A binder for this site on TsaE from Candidatus Ratteibacteria had to meet two kinds of chemistry at once. A helix and neighboring strands presented mostly nonpolar side chains, while charged groups lay among them and in the adjoining loops. Covering the first kind releases water favorably, whereas covering the second is costly without a polar partner. All structures and effects on binding described here came from computational prediction, and none was measured.

The target sequence was: MEKRALILISKSPGETKRLGKKIGKLLLPGDTVALIGELGTGKTVFSKGIAQGLGIKRNLVRSPSFVLVKEYSGKIPLFHFDLYRLKRAEELNTLGYEEYFSGKGVVIIEWAEKAKNFLPEEYLKIELSFINENERKISLTVKGEDLKKRGILCQ

The starting design, a helical minibinder of 66 residues, was: QSNAEIRRRFRAVINTPEFKRFAKRQGINVEDVREVVDEFVSSDSRMAALLAQLEFLHIVMKFENQ

The predicted pose of the binder on its target:
């Protein structure tokens, strides 16, 4: 089955953050967003946008200083993983990572390709790539859904 | 966010001659848009419904900004 993607162009970090905010306003507890892209493509800017769209206020959640996940309280809690420093996927097992996918909140995973086997059955995949110095290509795909091909996005 | 609201917003936009011309210029088949929204809205997949909402919003924003 050929996959379809929504392709968007961002012309600035501000546009990247605004797109994240729009997505965050639509997310529900149990949703997972996997962010993939090279350093500097805007994964963290996008994540901050999503948090803003969820209405997340900064909240100090106690975690070990070397934990791969940060927790943010709110009407819809946010569990933000950054796997940049992950050496082996098995390190996630020692975190008790499964509870974050229990449906209590939204999960954002930066560098999600480092732990593909730990992703839930369905998730929103967002790939960011460079077009030029200021512009980014942002590709949104649903994983785990057998979707019919549609020509809406002309991709 | 309800299925009925998504369909109402879609119908309000896609039935205009302006949108039909825009869709033709973009290579978008309006009937495919209608069918995809109907399928995604009726789907048990939460993520498919989210993607359909984002696709709809993106198309509407491009149309309104032209």
């Amino acid at each position: 089955m050929e996959k379809r993607a929504l392709i968007l162009i961002s012309k600035s970090p501000g546009e990247t953050k605004r797109l994240g905010k729009k997505i965050g306003k639509l997310l529900l507890p149990g949703d997972t967003v996997a962010l993939i892209g090279e350093l500097g493509t805007g994964k963290t800017v996008f994540s901050k946008g999503i948090a803003q769209g969820l209405g997340i206020k900064r909240n100090l959640v106690r975690s070990p200083s070397f934990v791969l996940v940060k927790e943010y309280s709110g009407k819809i809690p946010l569990f933000h993983f950054d796997l940049y420093r992950l050496k082996r996927a098995e390190e996630l097992n020692t975190l008790g990572y499964e509870e974050y996918f229990s449906g209590k909140g939204v999960v954002i995973i930066e560098w999600a390709e480092k732990a593909k086997n730990f992703l839930p059955e369905e998730y929103l995949k967002i790939e960011l790539s460079f077009i030029n110095e200021n512009e980014r290509k942002i590709s949104l795909t649903v994983k785990g859904e057998d979707l019919k091909k549609r020509g809406i996005l002309c991709q | 966010q309800s299925n009925a609201e998504i369909r109402r917003r879609f119908r309000a936009v896609i039935n205009t001659p302006e949108f039909k011309r825009f869709a033709k210029r973009q290579g978008i088949n309006v009937e495919d848009v209608r069918e995809v929204v109907d399928e995604f809205v009726s789907s048990d997949s939460r993520m498919a419904a989210l993607l359909a909402q984002l696709e709809f919003l993106h198309i509407v924003m491009k149309f309104e900004n032209q």

The first variant combined D32E and E39D in the binder's third helix. D32 had only grazed target I152, while E39 had rested against target K148 and formed a salt bridge with R150. With both mutations, the binder was predicted to grip about as tightly as the starting design, which was retained. Neither new residue held a steady contact and the pose shifted, suggesting that the salt bridge was dispensable.

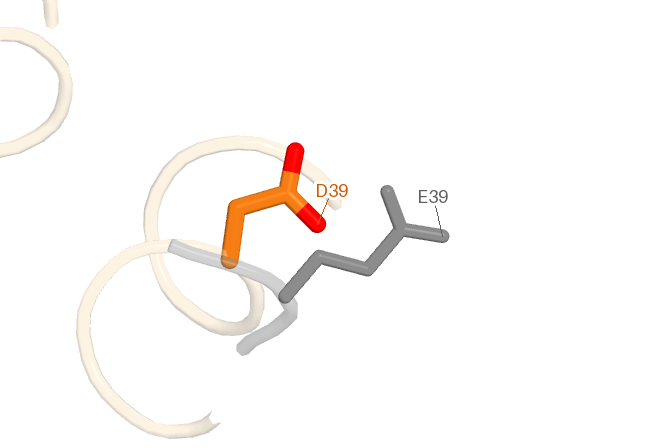
E39D, with the old binder laid onto the new pose and no target residue near enough to draw; close-ups show old side chains in gray, new ones in orange and target residues in blue. Here and below, any dashes link polar atoms that lie close in one sampled model; some don't hold up in repeat predictions, and the text doesn't count them.

G27Y and F40Y replaced a loop glycine that brushed target C154 and a third-helix phenylalanine with no steady target contact. The binding prediction was no change, and the pair was set aside. Neither tyrosine engaged the target consistently, so their rings and hydroxyls apparently added little.

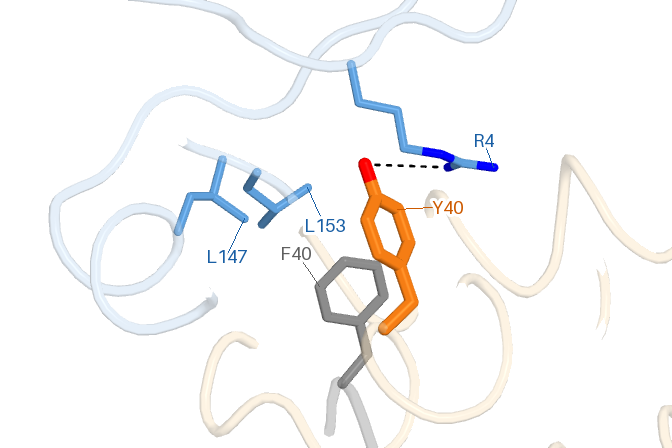
F40Y, with target R4, L147 and L153.

D32N removed the charge from the binder aspartate at the fringe of target I152. This variant's modelled binding paralleled that of the starting design, which remained the best so far. N32 found no lasting partner, consistent with a peripheral position where charge mattered little.

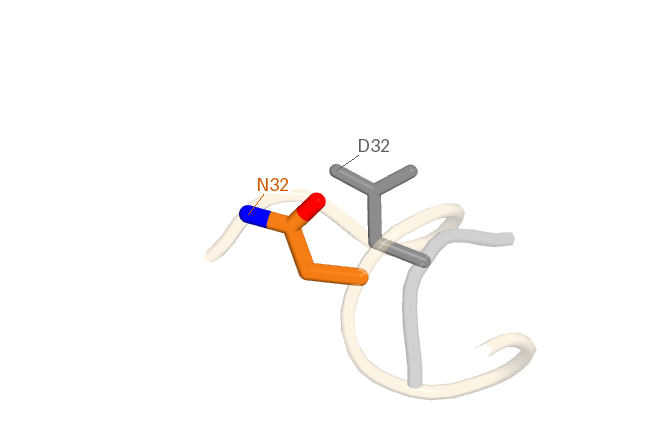
D32N, with the old binder laid onto the new pose and no target residue close enough to show.

M61D altered a methionine in the binder's fourth helix that lightly touched target K22. With it, the binder was predicted to hold the target more tightly, and the mutation was carried forward. D61 also made only glancing contact with K22. A carboxylate can attract a lysine without close packing, so charge complementarity was a plausible reason.

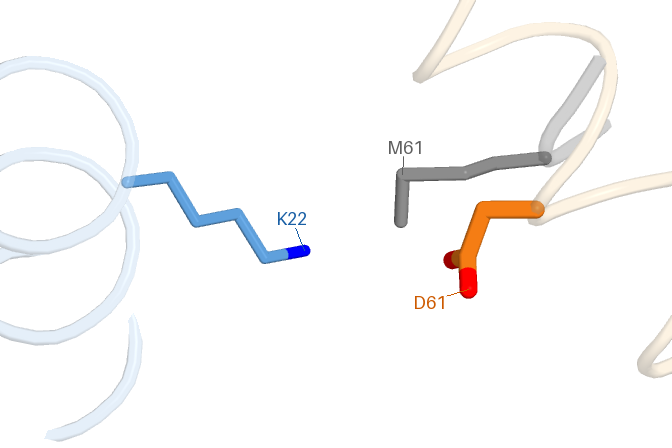
M61D beside target K22.

A48D and E55D came together in the same helix, where A48 had skimmed target V142 and R150 and E55 had leaned on target L6. The computed result was a large loss of binding, and both were discarded. The variant could not be placed reliably on the target. D48 may have forced a charge against nonpolar surface, or the shorter D55 may have lost its reach, but the two effects were not separated.

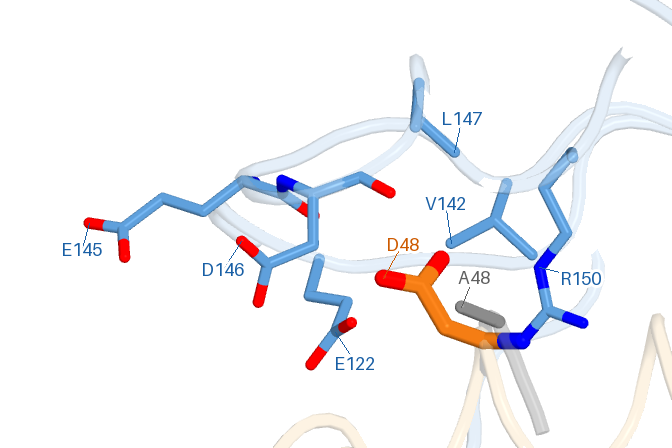
A48D, with target E122, V142, E145, D146, L147 and R150.

L51F and L54G changed two binder leucines, the first lying against target L6, L140, T141 and V142, the second against target I23 and L26. The variant's predicted binding fell far below that of the best design so far, and it was dropped. No dependable pose emerged. Phenylalanine could have crowded the target strands, while glycine removed a nonpolar side chain and could have loosened the helix.

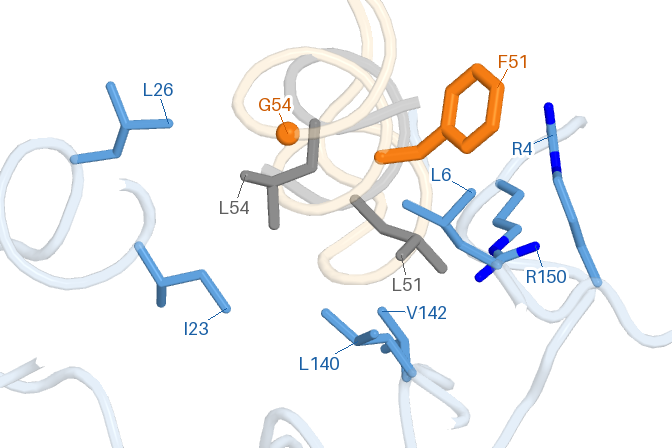
L51F and L54G laid onto the earlier design's pose, with target residues including L6, I23, L26, L140 and V142.

D44V changed a binder residue in the loop before the fourth helix, where the aspartate had no steady target contact. The mutated binder was expected to grip far more loosely, so D44 stayed. Its placement was uncertain, and contacts did not explain the loss. Aspartate often stabilizes turns and helix starts by hydrogen bonding to backbone, a possible role that valine could not have filled.

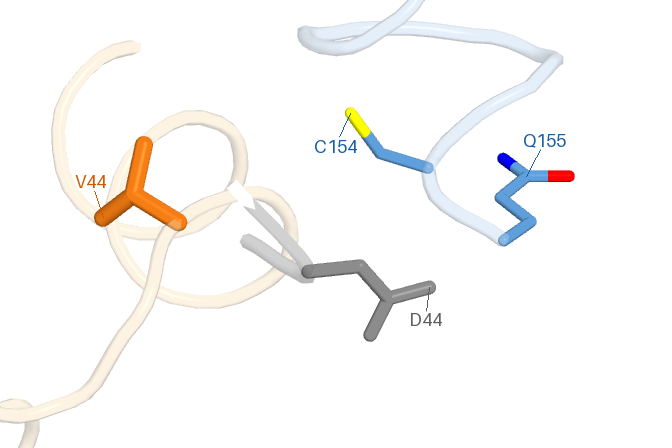
D44V laid onto the earlier design's pose, with target C154 and Q155.

L54I exchanged the binder leucine on target I23 and L26 for its isomer. The binding prediction was a gain, and I54 joined D61 in the best design so far. Isoleucine kept target I23 and traded L26 for the strand residues L6 and L140, while binder L51 lost its contact with target T141. Branching closer to the backbone probably fitted the same nonpolar volume better between the target's helix and strands.

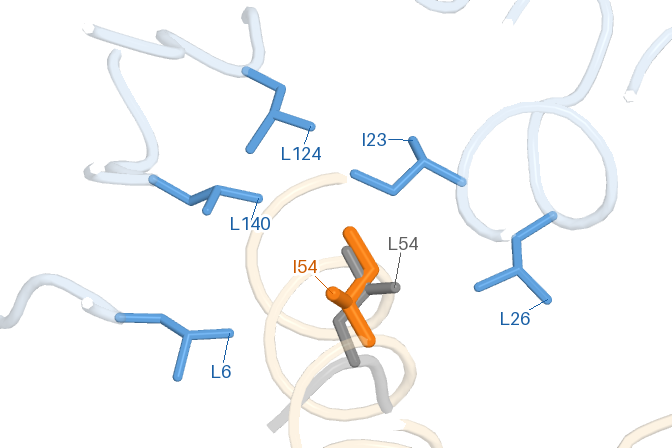
L54I among target L6, I23, L26, L124 and L140.

F56L and L57T followed in the fourth helix. F56 had lacked a steady target partner, and L57 had rested on target L26. In predicted binding, this variant outperformed the best design so far, and both mutations were kept. L56 still made no steady contact and T57 only grazed L26, so the contacts offered no explanation, and neither mutation could be credited alone.

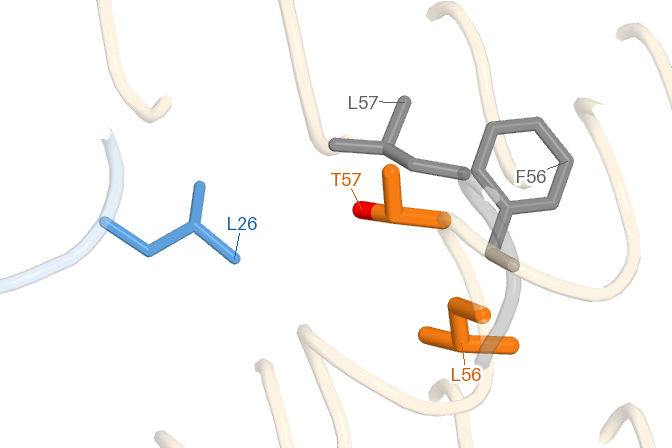
L57T and F56L, with target L26.

I54L returned leucine to the binder position where isoleucine touched target L6, I23 and L140. With this change, the modelled grip became far looser, and isoleucine was retained. L54 contacted target I23 and L26 but left the strands. Binder R46 also lost its hydrogen bond to the backbone of target L26, and binder D32 and M47 parted from target I152 and Y123, respectively. A small change in shape thus seemed to disturb packing well beyond its own position.

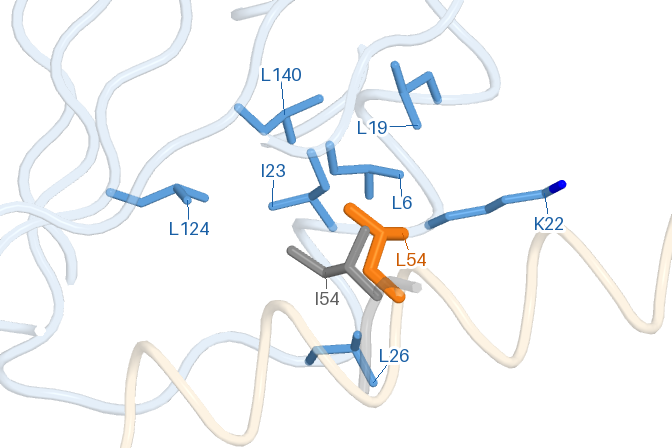
I54L, with target L6, L19, K22, I23, L26, L124 and L140.

V36W and I54T replaced the binder valine on target I152 and the isoleucine on target L6, I23 and L140. The prediction was a large loss of binding, and neither was adopted. No trustworthy arrangement of the complex was found. Threonine preserved the branching but brought a hydroxyl to a nonpolar patch, and tryptophan may have been too bulky; either could have been responsible.

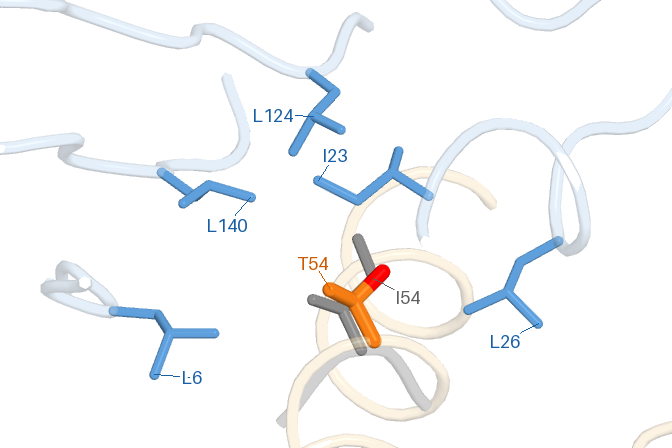
I54T laid onto the earlier design's pose, with target L6, I23, L26, L124 and L140.

V36L lengthened the same binder valine beside target I152. Its computed binding matched that of the best design so far, which was left unchanged. L36 merely brushed target R4 in a shifted pose, binder D32 left target I152, and binder E39 lost its salt bridge to target R150. These third-helix contacts again appeared to be expendable.

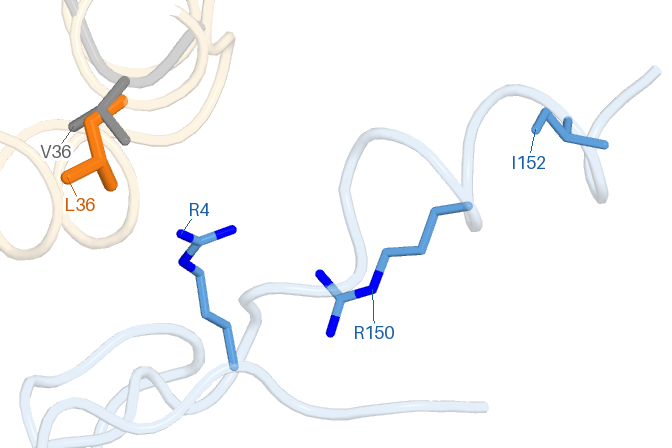
V36L, with target R4, R150 and I152.

L50M changed a fourth-helix leucine seated against target L26 and L27. The resulting binder was predicted to hold far more loosely, and L50 was kept. Methionine touched the same residues, but the pose moved. Binder E39 switched its salt bridge from target R150 to K3, binder I54 gained target L26, and binder D32 and S45 lost target I152 and E145, respectively. The flexible, unbranched chain may have seated the helix less well despite its similar hydrophobicity.

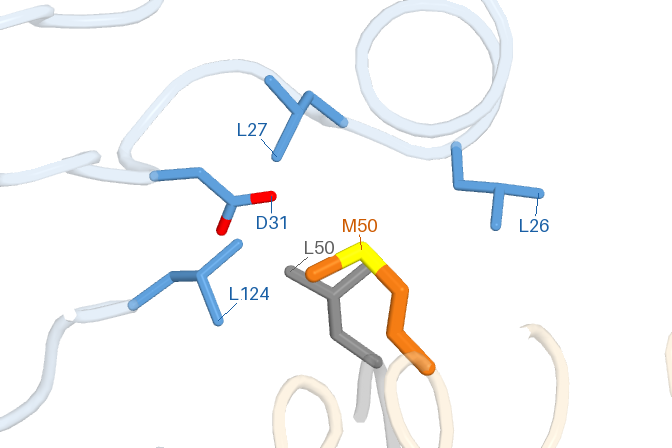
L50M, with target L26, L27, D31 and L124.

R7G removed an arginine in the binder's first helix that had no steady contact with the target. The computed effect on binding was a gain, and the mutation was carried forward. G7 likewise had no target partner, and binder D32 lost its contact with target I152. The contacts did not account for the improvement, which may have arisen indirectly through the binder's charge or conformation.

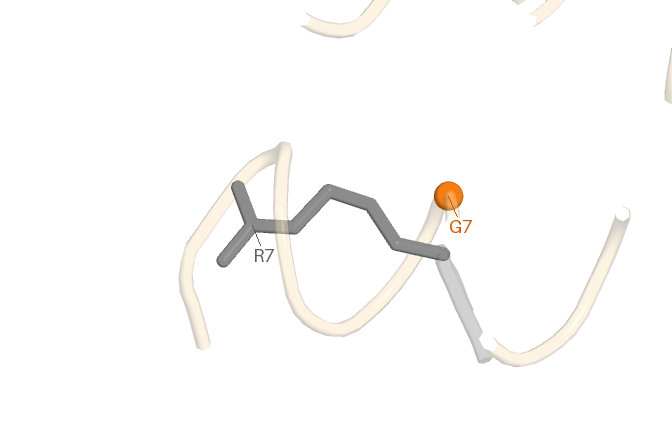
R7G, with no target residue near enough to draw.

I54L was then made in the design carrying G7, where isoleucine lay against target I23 and L140. The variant's predicted binding greatly underperformed the best design so far, and I54 again stayed. Leucine touched target L6, L19 and I23 in a shifted pose, and binder E39 gained a salt bridge with target R4. As before, leucine missed target L140, which suggested that this contact contributed to isoleucine's advantage.

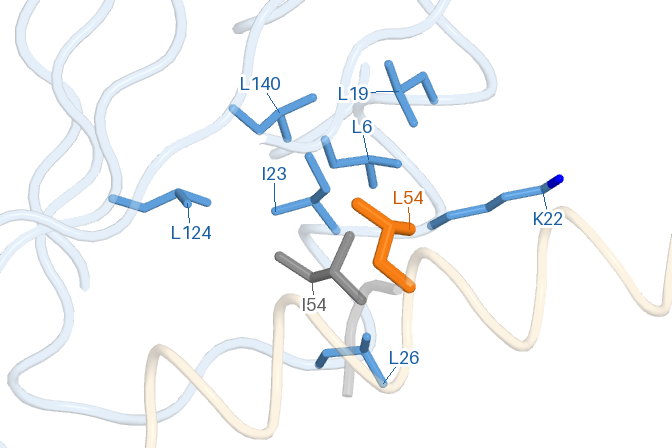
I54L among target L6, L19, K22, I23, L26, L124 and L140.

M47A shortened a binder methionine that spread across target D31, E122, Y123, L124 and V142. With alanine there, the binder was expected to grip about as tightly as before, and M47 was retained. A47 still touched target Y123 and V142, while binder L50 gained target L124 and binder L51 gained target T141. The neighboring leucines may have compensated for the lost side chain.

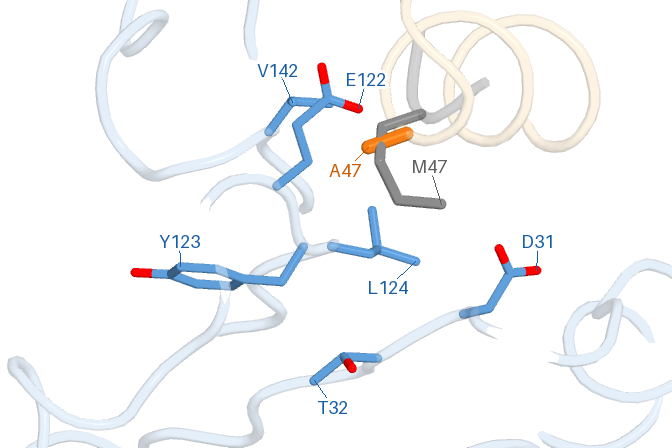
M47A, with target D31, T32, E122, Y123, L124 and V142.

The best design overall carried R7G, L54I, F56L, L57T and M61D. It was predicted to bind far better than the start, with a confidently modelled interface.

Its sequence was: QSNAEIGRRFRAVINTPEFKRFAKRQGINVEDVREVVDEFVSSDSRMAALLAQIELTHIVDKFENQ

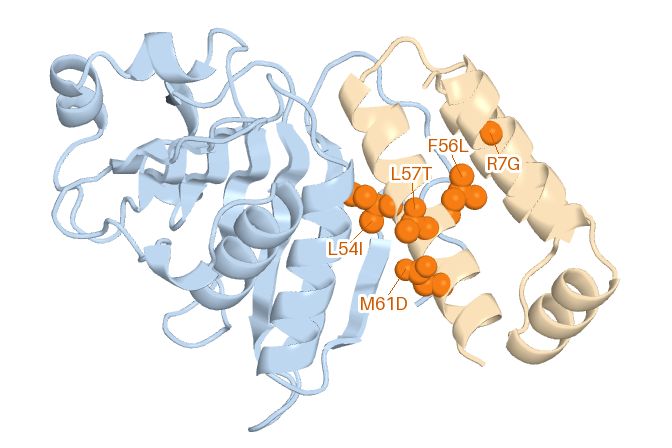
The final complex, with the target in pale blue, the binder in pale orange and side chains differing from the start as orange spheres.

The predictions favored a binder whose fourth helix laid precisely shaped aliphatic side chains on the target: L50 on target L26 and L27, L51 on target L6, L140 and V142, and I54 on target I23 and L140. Complementary charges bordered this core in the final model, with binder R46, E55 and D61 pairing with target D31, R150 and K22, respectively, although only D61 was examined by a single mutation. Binder position 47 tolerated a much smaller side chain, and positions 32, 36 and 39 accepted conservative changes.

On the binder, the predictions disfavored leucine at 54, methionine at 50 and valine in place of the loop aspartate at 44. Less certainly, because the mutations came in pairs, they argued against glycine or threonine at 54, aromatic bulk at 36 or 51, and aspartate at 48 or 55. Above all, they favored leucine at 50 and isoleucine at 54, with an acidic side chain at 61 facing target K22.